The starting design was an antibody Fv that sat across two helical stretches, and the loop between them, of formate dehydrogenase subunit delta from Alteromonadales. Every structure and binding outcome described here came from computation rather than experiment.

Target sequence: MSGTQIKNLVSMLNQIANNNNYKKTDEETAKIVANHLQKFWAVSMRNKMTQYLAEDGPELTNVSKLALAQLK

Starting design: VH: EVQLVQSGAEVKKPGESLKISCKGSGYTYTLYLIGWVRQMPGKGLEWMGIILPNLSTTRYSPSFQGQVTISADKSITTAYLQWSSLKASDTAMYYCARFTLLSGQDSIHWGQGTLVTVSS VL: DIVMTQTPLSSPVTLGQPASISCRSSQSLEYSSSTHRLYWLQQRPGQPPRLLIYEASNRASGVPDRFSGSGAGTDFTLKISRVEAEDVGVYYCMQRLRMPMTFGGGTKVEIK

A model of the two together, with the target as the first chain:
Amino acid sequence: MSGTQIKNLVSMLNQIANNNNYKKTDEETAKIVANHLQKFWAVSMRNKMTQYLAEDGPELTNVSKLALAQLK
Amino acid sequence: EVQLVQSGAEVKKPGESLKISCKGSGYTYTLYLIGWVRQMPGKGLEWMGIILPNLSTTRYSPSFQGQVTISADKSITTAYLQWSSLKASDTAMYYCARFTLLSGQDSIHWGQGTLVTVSS
Amino acid sequence: DIVMTQTPLSSPVTLGQPASISCRSSQSLEYSSSTHRLYWLQQRPGQPPRLLIYEASNRASGVPDRFSGSGAGTDFTLKISRVEAEDVGVYYCMQRLRMPMTFGGGTKVEIK
């Protein structure tokens, strides 16, 4: 797997989380982000990111981690 | 208030199977790893592997791959370490450890240990 | 695998005197711009390990301020400013940057 591809996905995920956190708890934001990923990200992208989480991959925000942990 | 309680000491013979447990309590929600550590008599700590129960994902250290099985039951917050056929060289203390994955909450909680003795 | 090398293997210390333990990693342990995935554990005789220092320099809850961690990159140090009898045990560094997580070989601190 390309390290550049993973970095791009991490950046996109963190940006989605940052764009949805106005006056919300991390838990509330994570639900919104998880729903977005379920609806709009390909299965392969979601799988790469849950694997990255399982490896304690760097650069993920706490909201992004919580969102990934909710994916089906 | 986080607690990890491991199953009791075991005395076994070579060739027998064994499953030991690590039950967590005192946390309502968190994103965590459970890991297993071996300490042979008089020796240092050795990382065996981890599980991320939320995703049922395991990773083993290379020297333990194929030697043990790590699993979890998230519904009862319990992780397991399992041998299909014990060897005398498996005699050791086994610890479980819980690691949070959330930044700013970085802590490690340890179980009390399970002594496994394997002798003829 | 990231190799963790601790020195010394044994550190006999007179009560009230300082102790210093070194840990070197085979790769940089920098996780983000200012954080390192380096941890110090204490194991007293007959007890499970206990977290002392997380992210190279932060004391865990309940750890006395005579314990301090420092370092960056590949070189890290645990210091005990004044060794007390309860500090006897084996100290391990551990990295959590790359799977598999790995430990240093341990440093035994004892009172001479």

Residues were numbered sequentially along each chain, not by an antibody convention. The heavy chain covered the helices, mostly with leucines. Its L31 in CDR-H1 lay against target L53, K65 and A69, while L52, L55 and T57 in CDR-H2 together covered target T50, L53 and A54. In CDR-H3, L101, L102 and S103 spanned target L53, D56, N62, K65 and L66.

Target E55 formed a salt bridge with heavy-chain R59 and touched light-chain M99. At the target loop, light-chain R37 and R96 paired with D56, and light-chain Y31 rested on G57 and P58. Each mutation was made on, and compared with, the best design so far, called the template.

## Design 1: heavy-chain L102D

The L102D mutation seemed to hurt predicted binding badly. The leucine had nestled against target N62, K65 and L66, whereas the aspartate design could not be placed with confidence. A short, charged side chain probably made a poor cover for this patch, even with a lysine nearby. The starting design remained the template.

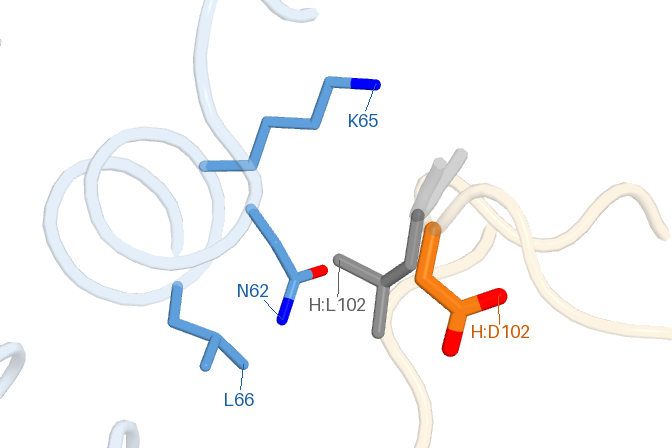
Heavy-chain L102D beside target N62, K65 and L66, with the old side chain gray, the new one orange and target residues blue, as in all close-ups. These views use one predicted model apiece and draw its polar contacts as dashes; the discussion ignores those that don't recur across predictions.

## Design 2: heavy-chain L52I

Bearing L52I, the binder was predicted to hold the target about as strongly as before. Isoleucine met target L53 and A54 just as leucine had, and heavy-chain L31 added a contact with target L66. The site apparently tolerated different branching in an aliphatic side chain of equal size. Leucine was kept.

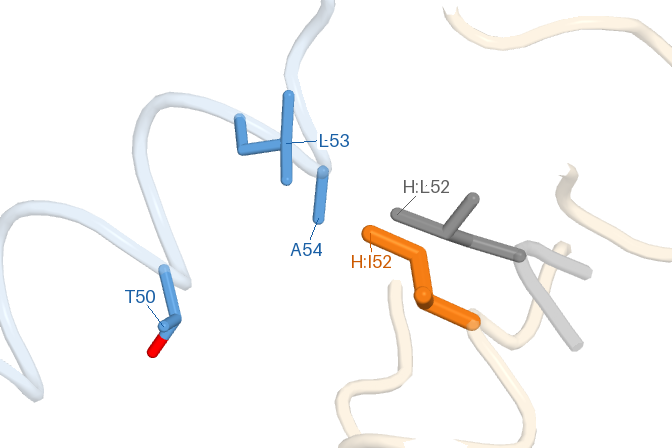
Heavy-chain L52I beside target T50, L53 and A54.

## Design 3: heavy-chain L101K

Introducing L101K was predicted to lower binding sharply. The leucine had lain against target L53 and D56, with a backbone hydrogen bond to target K65. Lysine might have paired with D56, but no reliable complex emerged. Placing a charge against L53 plausibly cost more than such a pairing could return, and the mutation was dropped.

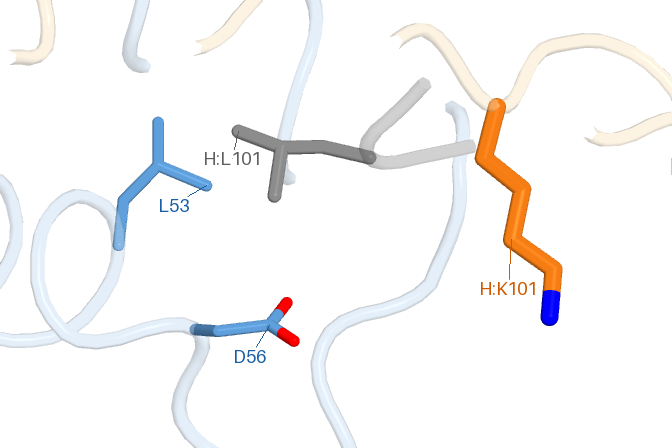
Heavy-chain L101K with target L53 and D56.

## Design 4: heavy-chain L101W

The L101W mutation appeared to hurt in the calculation, though less than lysine had. The binding geometry was again uncertain, so no new contacts could be assigned. Tryptophan preserved hydrophobic character, but its large, flat ring may have fitted poorly where leucine met target L53 and D56. The template stood.

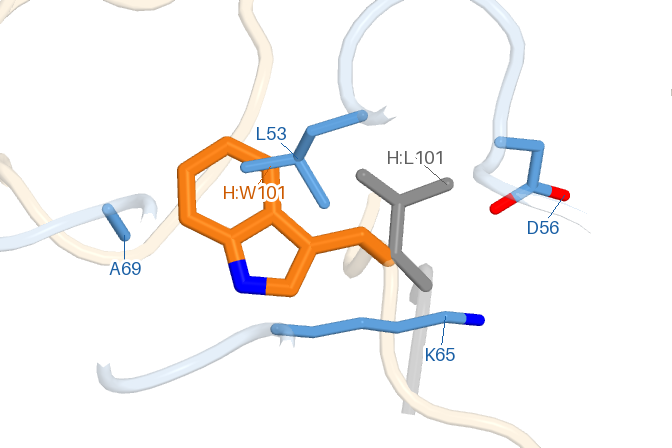
Heavy-chain L101W among target L53, D56, K65 and A69.

## Design 5: heavy-chain L101R

With L101R, the binder was expected to bind far less strongly, and it found no convincing placement on the target. Arginine thus echoed lysine. Together, the substitutions at this position suggested that compact nonpolar packing mattered more here than a positive charge near target D56. Leucine stayed.

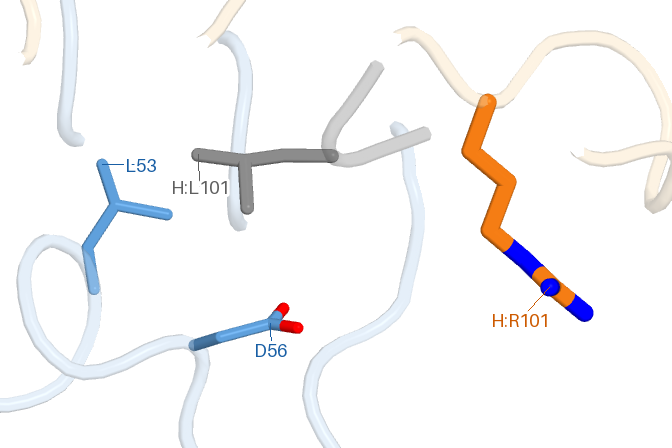
Heavy-chain L101R, laid onto the template's pose, near target L53 and D56.

## Design 6: heavy-chain T57I

Introducing T57I raised predicted binding. Threonine had touched only target A54, while isoleucine also reached T50 and Q51, a helical turn away. Exchanging a hydroxyl for an ethyl group probably extended the nonpolar cover of CDR-H2 along the helix. The gain came despite the loss of a hydrogen bond from light-chain Y31 to the backbone of target G57. This design became the template.

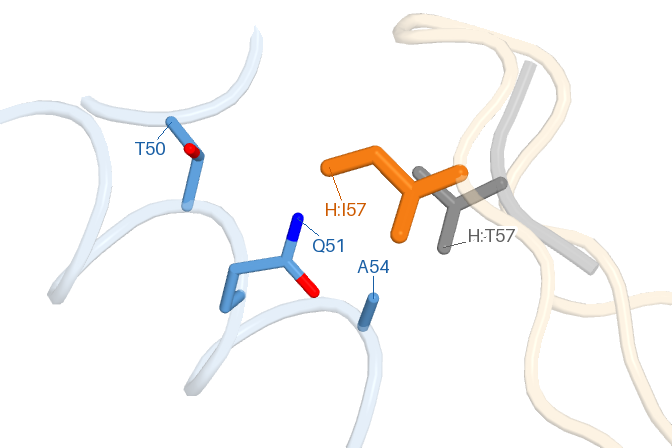
Heavy-chain T57I alongside target T50, Q51 and A54.

## Design 7: heavy-chain L33V

The L33V mutation seemed to do little to computed binding. This CDR-H1 leucine had touched target A54, and the shorter valine made no lasting contact. Heavy-chain L52 and R59 lost packing against target L53 and E55, respectively, but heavy-chain L101 regained target L53 and light-chain Y31 regained its hold on target G57. These shifts may have cancelled out. Valine was not adopted.

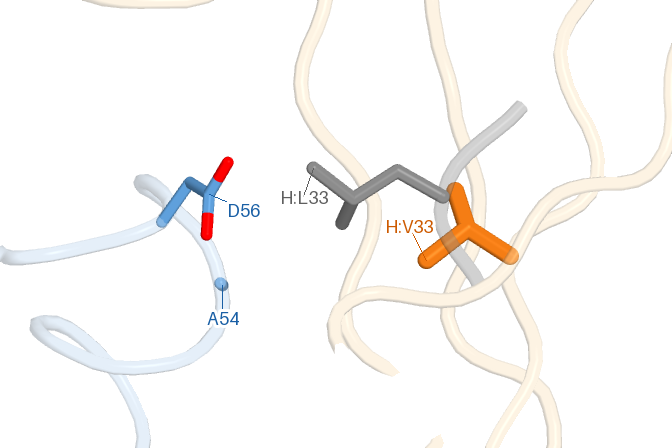
Heavy-chain L33V near target A54 and D56.

## Design 8: heavy-chain L52F

Carrying L52F, the binder was predicted to bind less strongly. Phenylalanine still met target L53 and A54, but two CDR-H2 neighbours gave ground: L55 lost target A69, and I57 lost target T50. Added contacts from heavy-chain L31 to target L66 and light-chain Y31 to target G57 did not compensate. The ring probably crowded a space suited to leucine or isoleucine, and the template kept leucine.

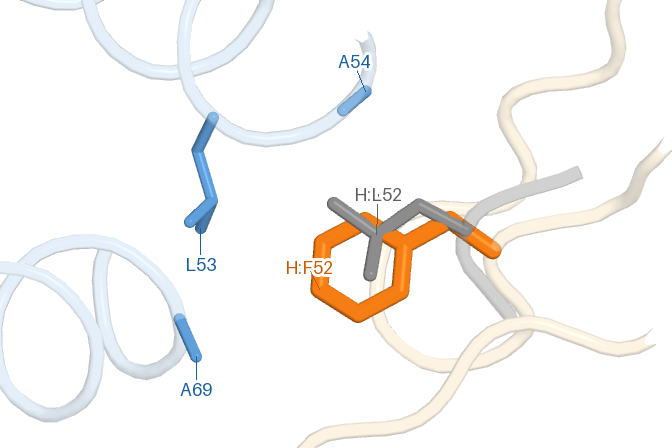
Heavy-chain L52F with target L53, A54 and A69.

## Design 9: heavy-chain T100S

Introducing T100S left predicted binding essentially intact. Neither threonine nor serine at this CDR-H3 position engaged the target consistently, although neighbouring heavy-chain L101 picked up target L53. The missing methyl group apparently mattered little to the interface, and threonine was retained.

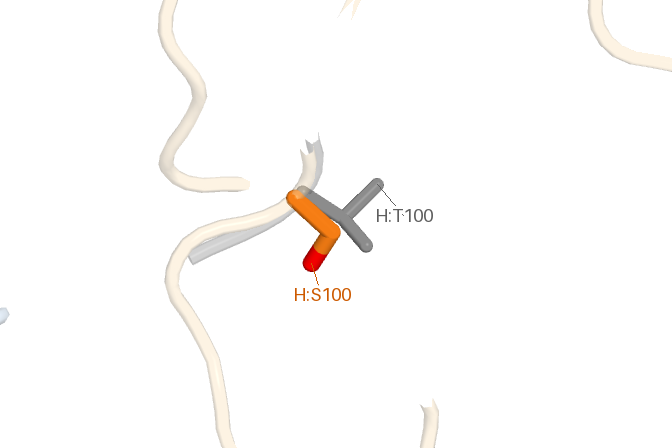
Heavy-chain T100S, with no target residue near enough to be drawn.

## Design 10: light-chain R37Y

The R37Y mutation appeared to weaken modelled binding. This CDR-L1 arginine had held target D56 through both a salt bridge and a hydrogen bond to its backbone, while lying near the like charge of target K65. Tyrosine instead leaned on target P58, and heavy-chain L101 gained target L53. The grip on D56 was presumably worth more than the new packing and any relief from repulsion. Arginine stayed.

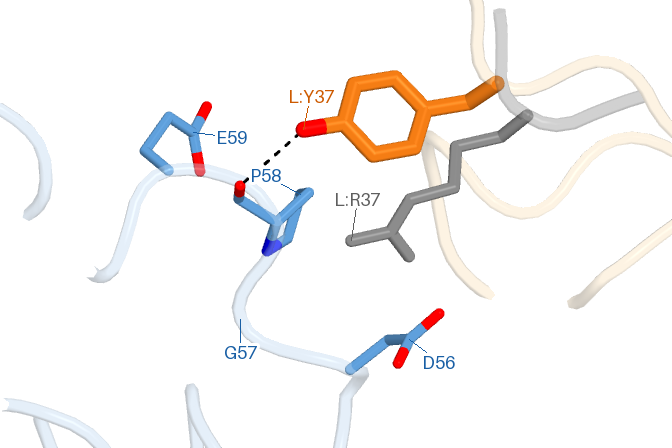
Light-chain R37Y beside target D56, G57, P58 and E59.

## Design 11: heavy-chain N54E

Bearing N54E, the binder was predicted to bind more strongly. The CDR-H2 asparagine had only grazed target A69, whereas the longer glutamate packed against it, and heavy-chain L33 gained a contact with target D56. No salt bridge appeared for the new carboxylate, so added reach was a plausible explanation and the role of charge remained unclear. N54E joined T57I in the template.

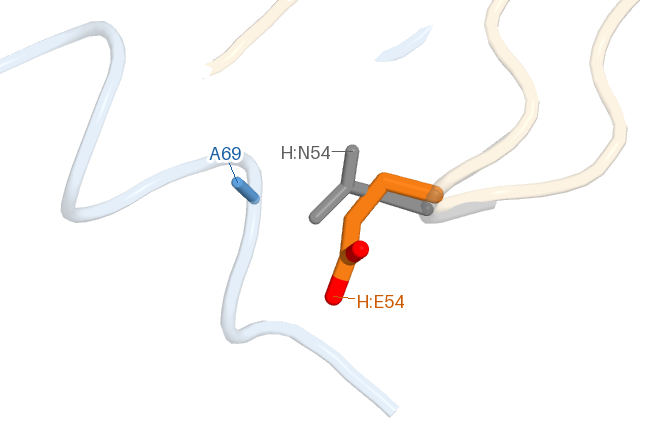
Heavy-chain N54E next to target A69.

## Design 12: heavy-chain I57Y

Introducing I57Y lowered computed binding steeply. Isoleucine had covered target T50 and A54 in this template. Tyrosine kept A54 but left T50 for Q51 and E55, forming a hydrogen bond to the latter, while heavy-chain R59 lost its packing on E55. The ring may have both uncovered T50 and intruded on the arginine, though the contacts only partly explained so large a loss. Isoleucine was kept.

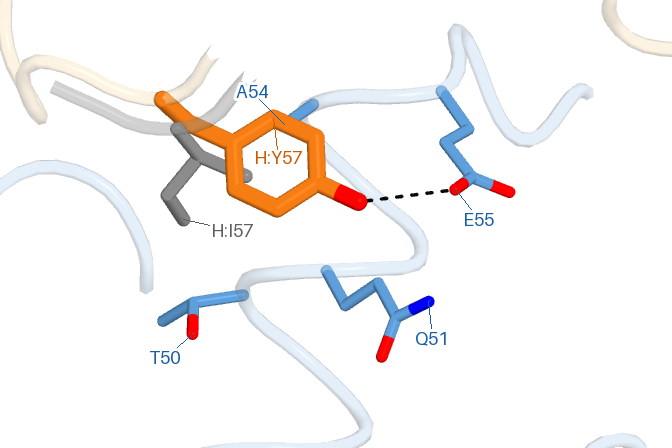
Heavy-chain I57Y among target T50, Q51, A54 and E55.

## Design 13: heavy-chain S103T

The S103T mutation seemed to make no real difference to predicted binding. Threonine preserved the backbone hydrogen bond to target N62 and added another hydrogen bond to the same residue. Such a bond often brings little net gain, because both partners must give up bonds to water, and that may have applied here. Serine remained.

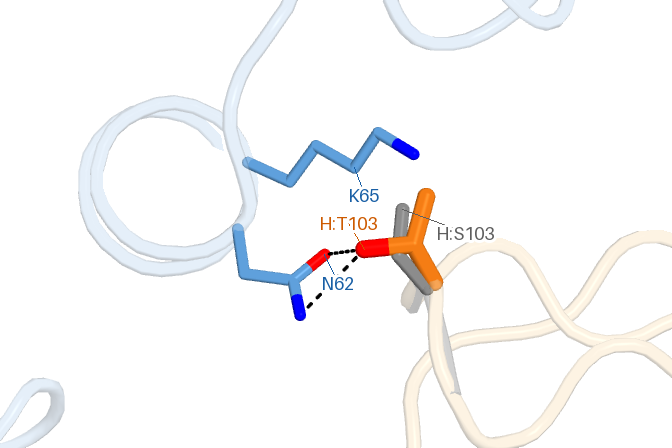
Heavy-chain S103T near target N62 and K65.

## Design 14: heavy-chain L52E

With L52E, the binder was expected to hold the target far more weakly. Leucine had covered target L53 and A54, and the glutamate design yielded no dependable arrangement. Those nonpolar side chains offered a carboxylate no partner, so removing it from water was probably costly. Of the replacements tried here, only isoleucine had matched leucine, and the template was unchanged.

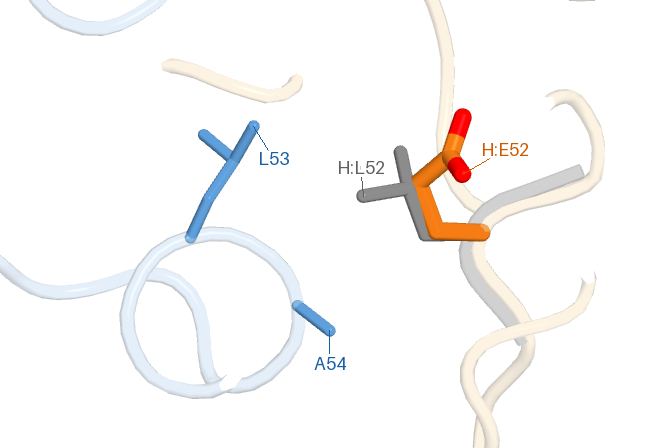
Heavy-chain L52E, laid onto the template's pose, beside target L53 and A54.

## Design 15: heavy-chain L102H

Introducing L102H reduced predicted binding. Histidine touched target N62 and hydrogen-bonded to it, but gave up leucine's packing on K65 and L66. Heavy-chain S103 also gained a bond to N62, heavy-chain L31 traded target L53 for L66, and light-chain L97 lost target P58. As with aspartate, a polar group seemed an inadequate substitute for nonpolar cover on this helix. The mutation was set aside.

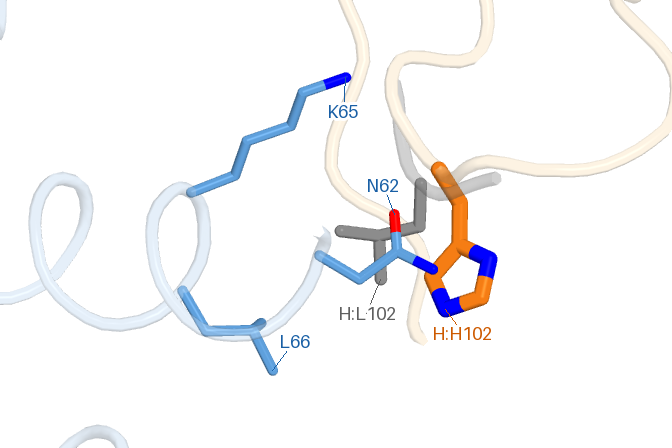
Heavy-chain L102H with target N62, K65 and L66.

## Design 16: light-chain R37D

The R37D mutation appeared to hurt severely in the calculation. Arginine had bonded to target D56 and rested on P58, while the aspartate design could not be positioned reliably. Reversing the charge presumably turned attraction to D56 into repulsion, consistent with a larger loss than neutral tyrosine had caused. The template kept arginine.

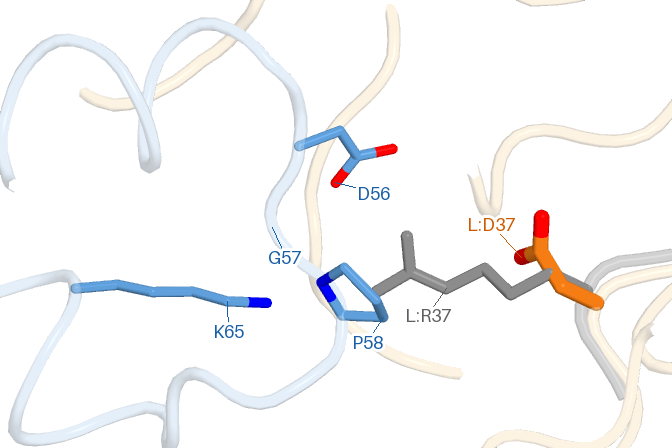
Light-chain R37D, laid onto the template's pose, near target D56, G57, P58 and K65.

## Design 17: light-chain M101K

Carrying M101K, the binder was predicted to bind more tightly. This CDR-L3 methionine had scarcely reached target D56. Lysine packed against it and formed a salt bridge, joining light-chain R37 and R96 around the same aspartate. Light-chain R96 also gained packing on D56, as did heavy-chain I50 on target E55. A similarly flexible side chain with a charged tip probably suited this acidic stretch better, and the mutation entered the template.

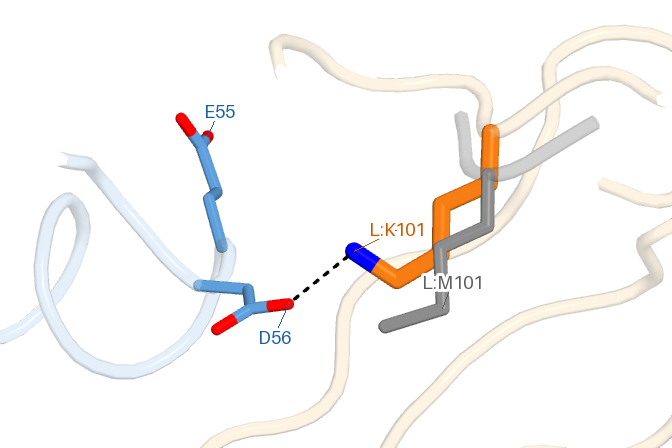
Light-chain M101K beside target E55 and D56.

## Design 18: heavy-chain L33A

Introducing L33A lowered modelled binding. Leucine had touched target A54 and D56, and alanine held on to neither. The recently gained packing of heavy-chain I50 and light-chain R96 also disappeared, although light-chain Y31 found a hydrogen bond to the backbone of target L60. Since valine had been tolerated in an earlier template without steady target contact, bulk here may have served partly to support neighbouring side chains. Leucine was retained.

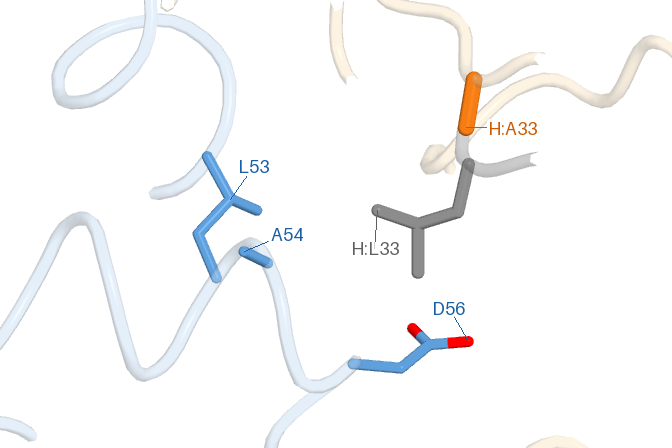
Heavy-chain L33A near target L53, A54 and D56.

## The resulting interface

The best design overall was design 17, combining heavy-chain T57I + N54E with light-chain M101K. It was predicted to bind far better than the start, with moderate confidence in the modelled interface.

Final design: VH: EVQLVQSGAEVKKPGESLKISCKGSGYTYTLYLIGWVRQMPGKGLEWMGIILPELSITRYSPSFQGQVTISADKSITTAYLQWSSLKASDTAMYYCARFTLLSGQDSIHWGQGTLVTVSS VL: DIVMTQTPLSSPVTLGQPASISCRSSQSLEYSSSTHRLYWLQQRPGQPPRLLIYEASNRASGVPDRFSGSGAGTDFTLKISRVEAEDVGVYYCMQRLRMPKTFGGGTKVEIK

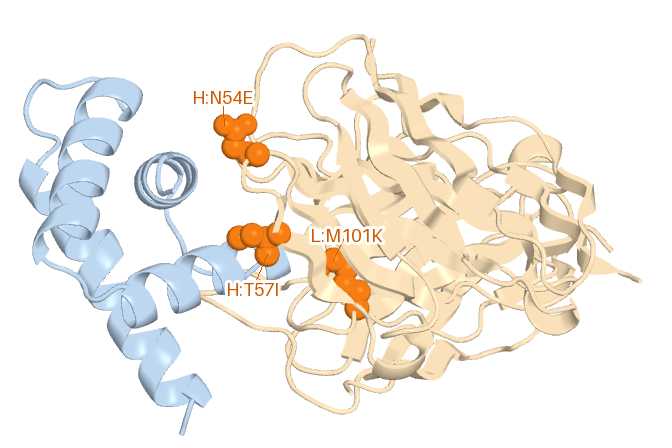
The whole final complex, with the target pale blue, the binder pale orange and the side chains that differ from the start as orange spheres.

Over the target's helices, the predictions favored medium-sized aliphatic side chains: leucine or isoleucine at heavy-chain 52 against L53 and A54, isoleucine at heavy-chain 57 across T50 and A54, and leucine at heavy-chain 102 on N62, K65 and L66. They also favored leucine at heavy-chain 101 and more bulk than alanine at heavy-chain 33. Heavy-chain L31 and L55 completed this surface but were never varied. Glutamate was preferred to asparagine at heavy-chain 54, although its contact with target A69 was not a steady feature of the final model.

At the acidic stretch, the predictions favored positive charge in particular places. Light-chain R37, R96 and K101 surrounded target D56, and heavy-chain R59 paired with target E55. Proximity to D56 was not enough, since lysine and arginine both fared very poorly at heavy-chain 101.

The choices to avoid, by these predictions, were charges in place of the packing leucines, aromatic rings at heavy-chain 52, 57 and 101, loss of the positive charge at light-chain 37, and new hydrogen bonds bought at the expense of nonpolar packing.